What a minibinder needs against a tRNA adenosine deaminase-associated protein

Our target is the tRNA adenosine deaminase-associated protein from Streptomyces; the sequence shown may be just one domain of it. The binder is a minibinder of 71 residues, built from three helices.

Target sequence: MYFAALLARTEDGWEASDTELDDVETLADLADLAREASTDDDTVLVMIEQEGAWFGVVRVDGEDDPRIYVSDAAAAARSSYGEILLTDELLGREPGDDGPDLDSLDLDGTEDGEPVSAEDDEDPSSALITHGPLGDDKILDDLGISAKELQTLEAEDALSAIAEALGASEVLETVR
Starting binder sequence: SAARRAARRLFLLARVLIYYYYNYAGQSGYSADEYYDVYARELRSFPREFGVSRKVYEAAAEYLRKALEAR

Modelled complex:
């Protein structure tokens, strides 16, 4: 289950609305939704939290390309919204990275197949990053939330903490 | 299809792990071999949760291995 909220900047602060993502299939769809909520092409933030595992912020300033921050990209990739936020541009392209050809894969047994058994996880060294943020960690810096602050937020508390820093706690509470 | 969508998400996870290698772990000077087993372990958690077949998992693990060895 996810929660999504939209904060649109106004002359007097922020206006909040709840947001249903059921019909959003691409980042462009999300950006269009955000721009429709804007006042005078001012900043719109779409904030997503999924099951306490990760949060995301999509920032749209007028007609500029969306800016994205994802608190735990590996967790997001497991969710239905990872494809929307984790774009080719955000992930970068490497030489020779044509991506997999799913048409050539034998999907026999997927969903009907034998799952790989759970294994004991070894504690990976701290130098081996398997979870972590991806995207623009300065996405809210000019709004008073530094990259360091953003990276310390826990997923379940992040939306409330961001709203508090923006002075928008009360409006966010109205759309819960 | 649900099968195609699950496979797509698994490869998305593999791409995220490639990102972590190039942007975090590889900058510390560790080799691709040192990270492959850890990152392949992360991919194994996906089939447990979403039921992809071993063939799809092995394709994703090979995709990850090739991208890490491109260095």
């Amino acid at each position: 289950m996810y929660f999504a909220a939209l904060l649109a900047r106004t002359e007097d602060g922020w206006e909040a609305s709840d947001t249903e993502l059921d019909d959003v299939e691409t980042l462009a769809d999300l950006a269009d939704l955000a721009r429709e909520a804007s006042t005078d092409d001012d900043t719109v933030l779409v904030m997503i939290e999924q099951e306490g595992a990760w949060f995301g912020v999509v920032r749209v300033d007028g007609e500029d390309d969306p800016r994205i921050y994802v608190s735990d990209a590996a967790a997001a990739a497991r969710s239905s919204y990872g494809e929307i936020l984790l774009t080719d541009e955000l992930l970068g392209r490497e030489p020779g990275d044509d991506g997999p050809d799913l048409d050539s894969l034998d999907l026999d047994g997927t969903e009907d197949g034998e799952p790989v058994s759970a294994e004991d996880d070894e504690d990976p060294s701290s130098a081996l990053i398997t979870h972590g943020p991806l995207g623009d960690d300065k996405i809210l810096d000019d709004l008073g939330i530094s990259a360091k602050e953003l990276q310390t937020l826990e997923a379940e508390d992040a939306l409330s903490a961001i709203a508090e820093a923006l002075g928008a706690s009360e409006v966010l509470e109205t759309v819960r | 299809s649900a099968a195609r969508r699950a496979a797509r998400r698994l490869f998305l996870l593999a791409r995220v792990l490639i990102y972590y290698y190039y942007n975090y772990a590889g900058q510390s000077g560790y080799s691709a071999d040192e990270y492959y087993d850890v990152y392949a372990r992360e991919l194994r958690s996906f089939p447990r949760e979403f039921g992809v077949s071993r063939k799809v998992y092995e394709a994703a693990a090979e995709y990850l291995r090739k991208a890490l060895e491109a260095r």

Look at the site first. On the target, it runs along helical residues from Ala73 to Leu91, takes in Leu102 and Asp103, and continues through loops between Leu105 and Gly135. Small and greasy residues (Ala73, Ala74, Ala77, Leu86, Leu128) lie among acidic ones (Glu83, Asp88, Glu122), with Arg78 as a positive spot. The binder's helix 1 covers the target's helical part, while its helices 2 and 3 face mostly the loops.

Structures and outcomes alike are computed, not measured: we judge each mutation by setting side by side the interface scores a structure prediction model gives with and without it. Each round changes the current lead, at first the starting design, and a mutation is kept only if it is predicted to do better.

1. Should we expect Arg48Asn, in the binder's helix 2, to leave predicted binding to the target intact, or to change it? Result: it leaves it about intact, so the current lead stays. The binder's Arg48 rests against the target's Ala118. Asn48 instead meets Pro115 and Val116 and hydrogen-bonds to the backbone of Val116. Perhaps the shorter polar side chain simply trades one modest contact for another.

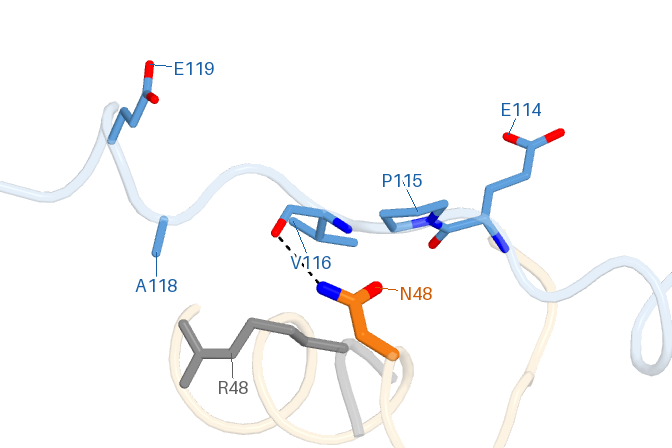
Arg48Asn on the binder, old side chain gray and new one orange, near the target's Pro115, Val116 and Ala118 in blue. Throughout, dashed lines are the polar contacts of just the one model drawn; only those that persist from model to model count as bonds in the text.

2. Does Tyr63Asn, in the binder's helix 3, leave the predicted affinity intact? Result: no, affinity is expected to drop, and the mutation is not kept. Tyr63 hydrogen-bonds to the target's Asp97 and lies against Asp97 and Pro100; Asn63 only grazes Gly96. The smaller side chain may give up too much contact, though one variant cannot settle it. The hydrogen bond alone is a weak suspect, since it also vanished in the previous round at no clear cost.

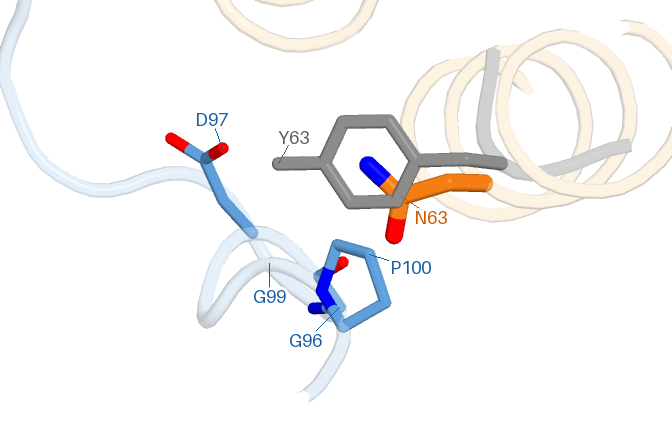
Tyr63Asn on the binder, near the target's Gly96, Asp97 and Pro100.

3. Is Val16Leu, in the binder's helix 1, a neutral change as far as predicted binding goes? Result: no, it is detrimental, and by a large margin. Val16 sits on the target's Ala73 and Ala74. With Leu16 the model no longer places the binder with confidence, so there are no new contacts to read. Leucine is larger than valine, and a likely reason is that this spot has no room for the extra bulk.

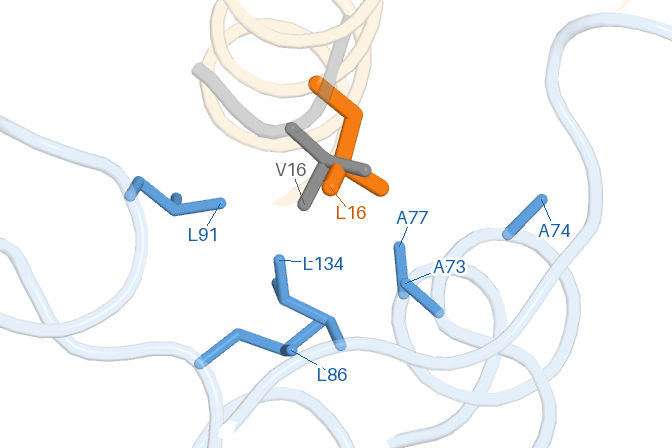
Val16Leu on the binder, near the target's Ala73, Ala74 and Ala77.

4. Forgive a clumsy question, but after the Ala2Pro mutation, at the start of the binder's helix 1, is the predicted binding going down? Result: no, it stays about level, and the current lead is unchanged. Neither Ala2 nor Pro2 holds a steady contact with the target. A few contacts shift elsewhere: the binder's Arg9 now meets the target's Glu83, where Arg8 did before. A position that does not touch the target probably has little direct say.

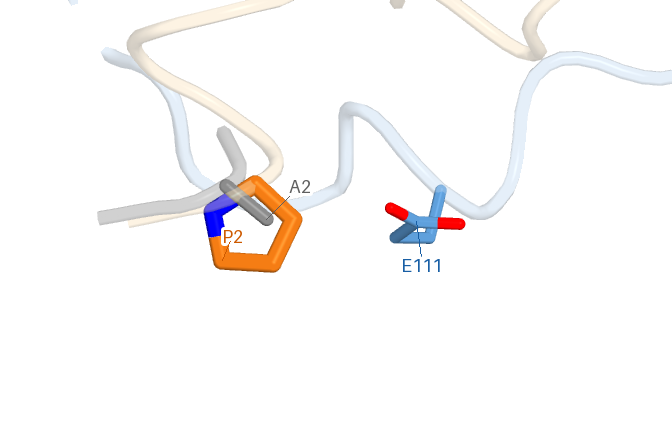
Ala2Pro on the binder, with the target's Glu111 nearby.

5. Is the Val38Thr variant, changed in the binder's helix 2, a stronger predicted binder than the current lead? Result: no, weaker. Val38 lies against the target's Leu128, and Thr38 has no steady contact there. The binder's Tyr20 and Tyr39 also lose their contact with the target's Thr130. Threonine is close to valine in size but more polar, so the likely problem is a polar group offered to a greasy leucine.

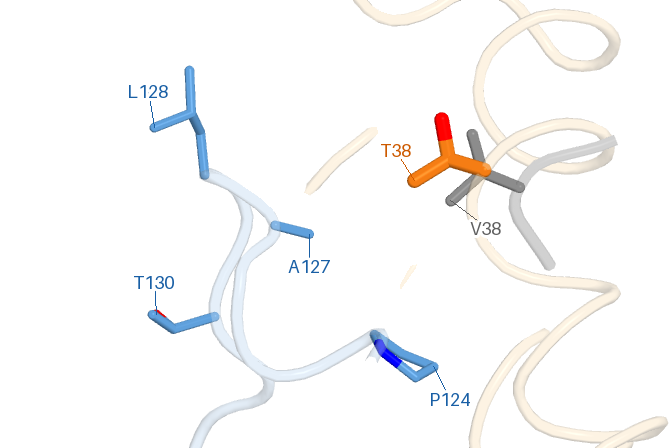
Val38Thr on the binder, near the target's Leu128 and Thr130.

6. Tell me whether the Leu12Phe variant, changed in the binder's helix 1, is predicted to gain or lose affinity for the target. Result: it loses affinity, and heavily. Leu12 nestles among the target's Ala77, Gly82, Glu83 and Leu86. Phe12 leaves the model without a reliable placement for the binder. Both side chains are greasy, so greasiness is not what changed; the larger aromatic ring probably does not fit.

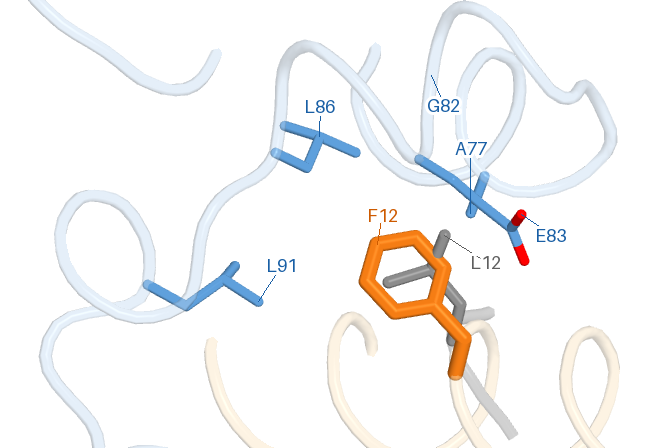
Leu12Phe on the binder, near the target's Ala77, Gly82, Glu83 and Leu86.

7. Would Leu13Glu, one position along the same binder helix, leave predicted binding intact, or change it? Result: it changes it, for the worse. Leu13 rests on the target's Ala74 and Ala77. Glu13 turns to the target's Arg78 and forms a salt bridge, yet that does not rescue the design. Meanwhile the binder's Tyr24 loses its hydrogen bond to the backbone of Pro133. It seems that a charge is a poor substitute for a greasy side chain beside these alanines.

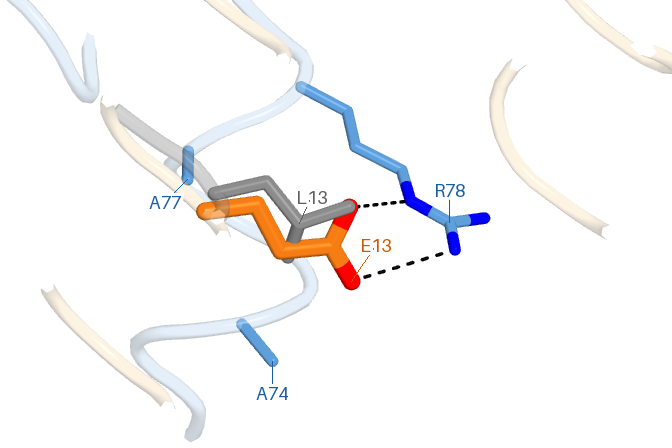
Leu13Glu on the binder, near the target's Ala74, Ala77 and Arg78.

8. Back to position 12 on the binder: does Leu12Trp leave the predicted affinity intact? Result: no, affinity is expected to drop by a large amount. Leu12's contacts with the target's Ala77, Gly82, Glu83 and Leu86 cannot be compared with new ones, because the model again finds no trustworthy placement. Tryptophan is bulkier still than phenylalanine, which fits the idea that size is the trouble here.

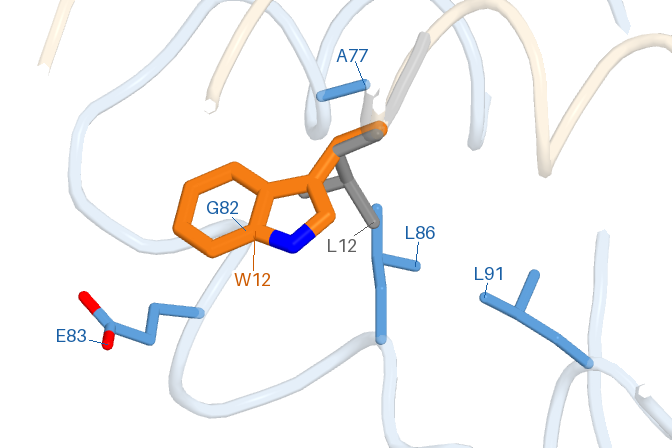
Leu12Trp on the binder, near the target's Ala77, Gly82, Glu83 and Leu86.

9. Is Phe46Leu, in the binder's helix 2, a neutral change for predicted binding? Result: yes, roughly neutral, and the current lead stays. Phe46 lies against the target's Arg78, which Leu46 hardly reaches. The binder's Glu42 also loses its salt bridge with Arg78, and Tyr39 its hydrogen bond to the backbone of Ile129, while Leu17 gains contact with Thr130. On contacts alone we might expect a loss, so they do not explain the even result.

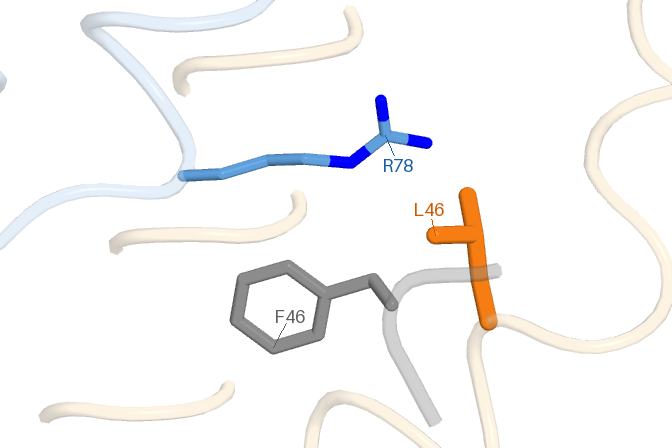
Phe46Leu on the binder, near the target's Arg78.

10. Excuse my wording, but once Arg41Met is made in the binder's helix 2, does the predicted binding go down? Result: yes, it goes down. Arg41 touches the target's Asp121 and forms a salt bridge with Glu122. Met41 still lies against Glu122, but it carries no charge. Losing a positive partner in this acidic stretch is the likely reason.

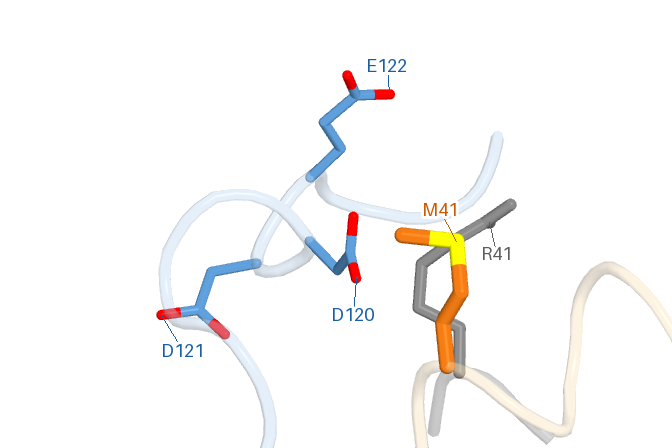
Arg41Met on the binder, near the target's Asp121 and Glu122.

11. Is the Tyr20Phe variant, changed in the binder's helix 1, a stronger predicted binder than the current lead? Result: no, weaker. Tyr20 hydrogen-bonds to the backbone of the target's Ala73, Ala74 and Gly132, and touches residues from Ile129 to Gly132. Phe20 keeps contact with Ala73, Thr130 and Gly132 but makes no hydrogen bond. The two side chains differ by one hydroxyl group, so its polarity probably matters here.

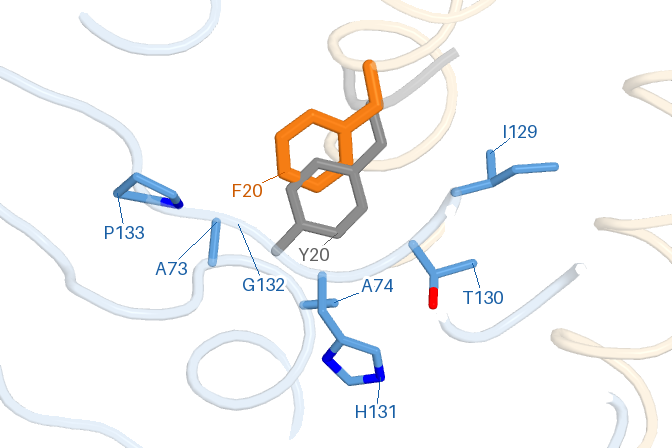
Tyr20Phe on the binder, near the target's Ala73, Ala74, Thr130 and Gly132.

12. Tell me whether the Tyr35Asn variant, changed in the binder's helix 2, is predicted to gain or lose affinity. Result: neither; it is about unchanged. Tyr35 and Asn35 both lie against the target's Leu128. Elsewhere, the binder's Arg9 gains a salt bridge with Glu83, while Tyr20 loses contact with Ala73. As the main contact survives, the aromatic ring may not be essential at this position.

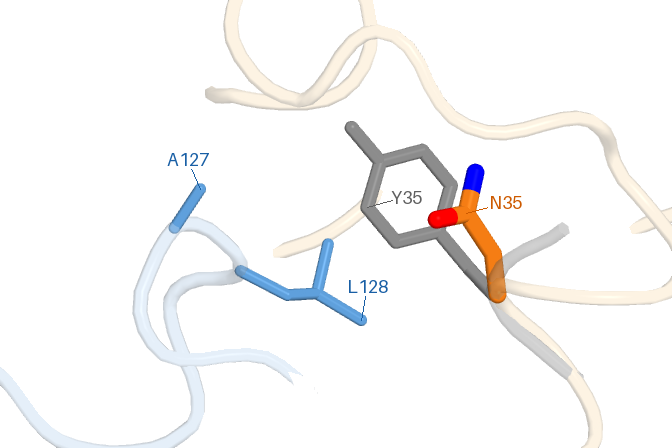
Tyr35Asn on the binder, near the target's Leu128.

13. We return to the binder's position 63: should Tyr63Pro leave predicted binding intact, or change it? Result: it leaves it about intact. Pro63 has no steady contact with the target, so Tyr63's contacts with Asp97 and Pro100 are gone, much as they were with the weaker Asn63. Lost contact therefore cannot by itself explain that earlier drop. The contacts do not tell us why the two variants differ.

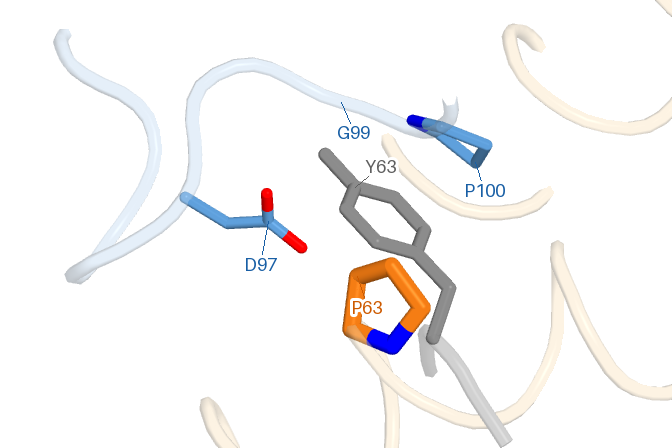
Tyr63Pro on the binder, near the target's Asp97 and Pro100.

14. Does Leu12Tyr, in the binder's helix 1, leave the predicted affinity intact? Result: no, affinity is expected to drop, though less severely than with Phe12 or Trp12. Tyr12 keeps only Glu83 of the four target residues that Leu12 touches, and loses Ala77, Gly82 and Leu86. Here too, a large aromatic ring seems unsuited to a place that leucine fills well.

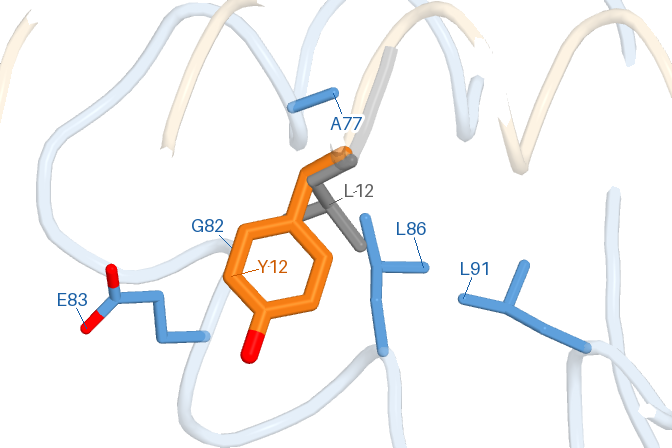
Leu12Tyr on the binder, near the target's Ala77, Gly82, Glu83 and Leu86.

15. Is Tyr20His, in the binder's helix 1, a neutral change for predicted binding? Result: no, it is detrimental. His20 hydrogen-bonds to the backbone of the target's Ile129, but the bonds Tyr20 made to Ala73, Ala74 and Gly132 are gone, with its broad contact. So a ring with some polarity is not enough; the smaller histidine probably cannot cover the same ground.

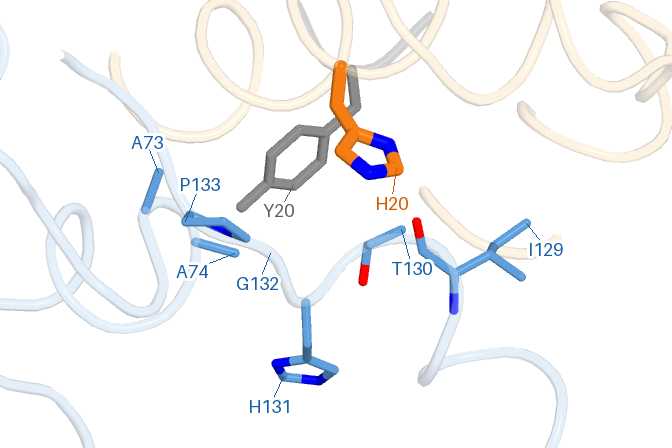
Tyr20His on the binder, near the target's Ala73, Ala74, Ile129 and Gly132.

16. Pardon me if I put this badly: after the Tyr20Met mutation, at that same binder position, is predicted binding going down? Result: yes, it goes down. Met20 touches only the target's Gly132 and makes none of Tyr20's hydrogen bonds. The binder's Glu42 gains a hydrogen bond to Thr130, without rescuing the design. Methionine is greasy and flexible but lacks both the ring and the hydroxyl, which likely work together here.

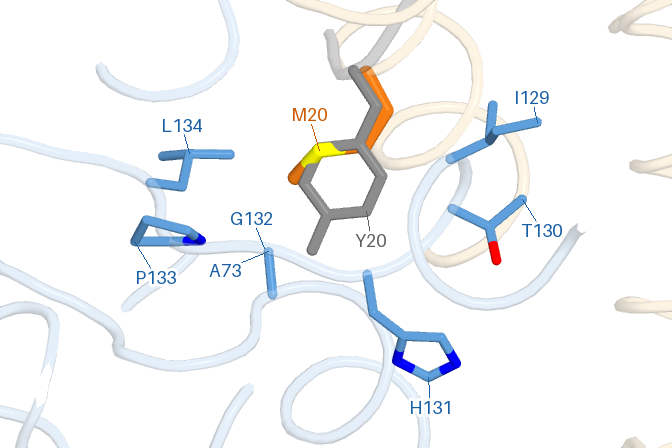
Tyr20Met on the binder, near the target's Ala73, Thr130 and Gly132.

17. Is the Gly26Asp variant, changed near the end of the binder's helix 1, a stronger predicted binder than the current lead? Result: yes, stronger, and it becomes the current lead. Neither Gly26 nor Asp26 holds a steady contact with the target. Elsewhere, the binder's Ala3 gains Leu107, Arg54 gains Val116 and Lys55 gains Asp112, while Glu49 loses its salt bridge with Arg78. Any benefit of Asp26 must be indirect, and the contacts do not show how it arises.

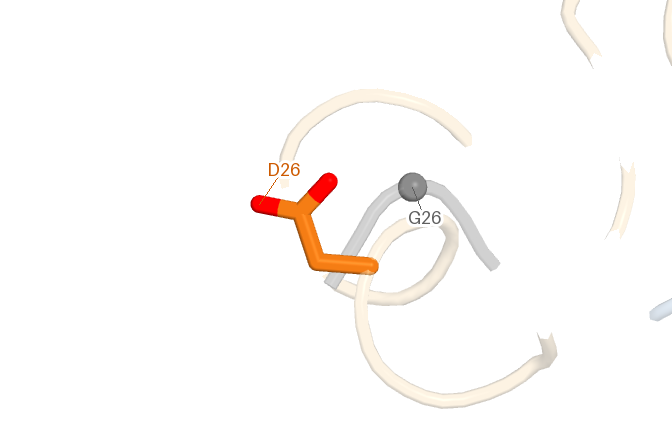
Gly26Asp on the binder, with the old binder laid onto the new pose and no target residue close enough to be drawn.

18. Tell me whether adding Pro47Ala, in the binder's helix 2, to the Gly26Asp design is predicted to gain or lose affinity. Result: it gains affinity, and the mutation is kept. Pro47 just grazes the target's Arg78, whereas Ala47 lies against Val116. The binder's Arg48 also reaches Val116, and Arg9 forms a salt bridge with Glu83. In exchange, Glu42 and Ser45 lose their polar links to Arg78. A small greasy side chain beside Val116 may be part of the gain.

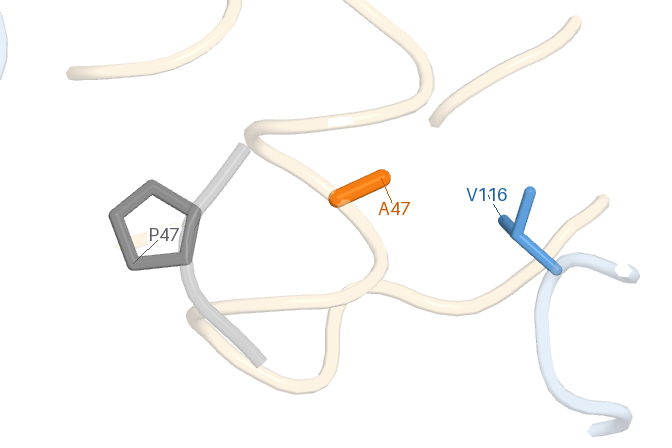
Pro47Ala on the binder, with the old binder laid onto the new pose, near the target's Val116.

The overall best design is therefore the starting binder with Gly26Asp/Pro47Ala. It is predicted to be far better than the start, and the model is confident of its interface.

Final binder sequence: SAARRAARRLFLLARVLIYYYYNYADQSGYSADEYYDVYARELRSFAREFGVSRKVYEAAAEYLRKALEAR

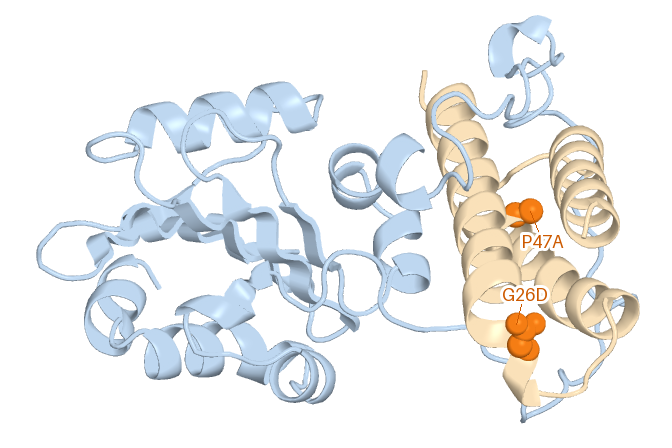
The whole final complex, target pale blue and binder pale orange, with the side chains that differ from the start as orange spheres.

So what does this target want from a binder? The predictions favor a closely fitted helix 1. Position 12 wants leucine: all three larger aromatic residues do worse. Position 16 favors valine over the larger leucine, and position 13 a greasy side chain over a charged one, both beside the target's small alanines. Position 20 wants tyrosine, since phenylalanine, histidine and methionine each lose part of what it offers.

On helix 2, the predictions favor a greasy valine at position 38, facing Leu128, and a positive arginine at position 41, facing the acidic loop. Each rests on a single replacement. Alanine at position 47 helps in the Gly26Asp background, the only one where it is tried. Arg9 and Arg15 pair with the target's Glu83 and Asp88 in the final model, which suits their charge, though neither is tested by mutation.

Positions 2, 35, 46 and 48 tolerate the one change tried at each. Position 63 accepts proline but not asparagine, for reasons that remain unclear, and the gain from Asp26 is just as unexplained. What to avoid, then, is extra bulk at positions 12 and 16, a negative charge at 13, and the loss of tyrosine at 20. Whether any of these designs really binds is still unknown.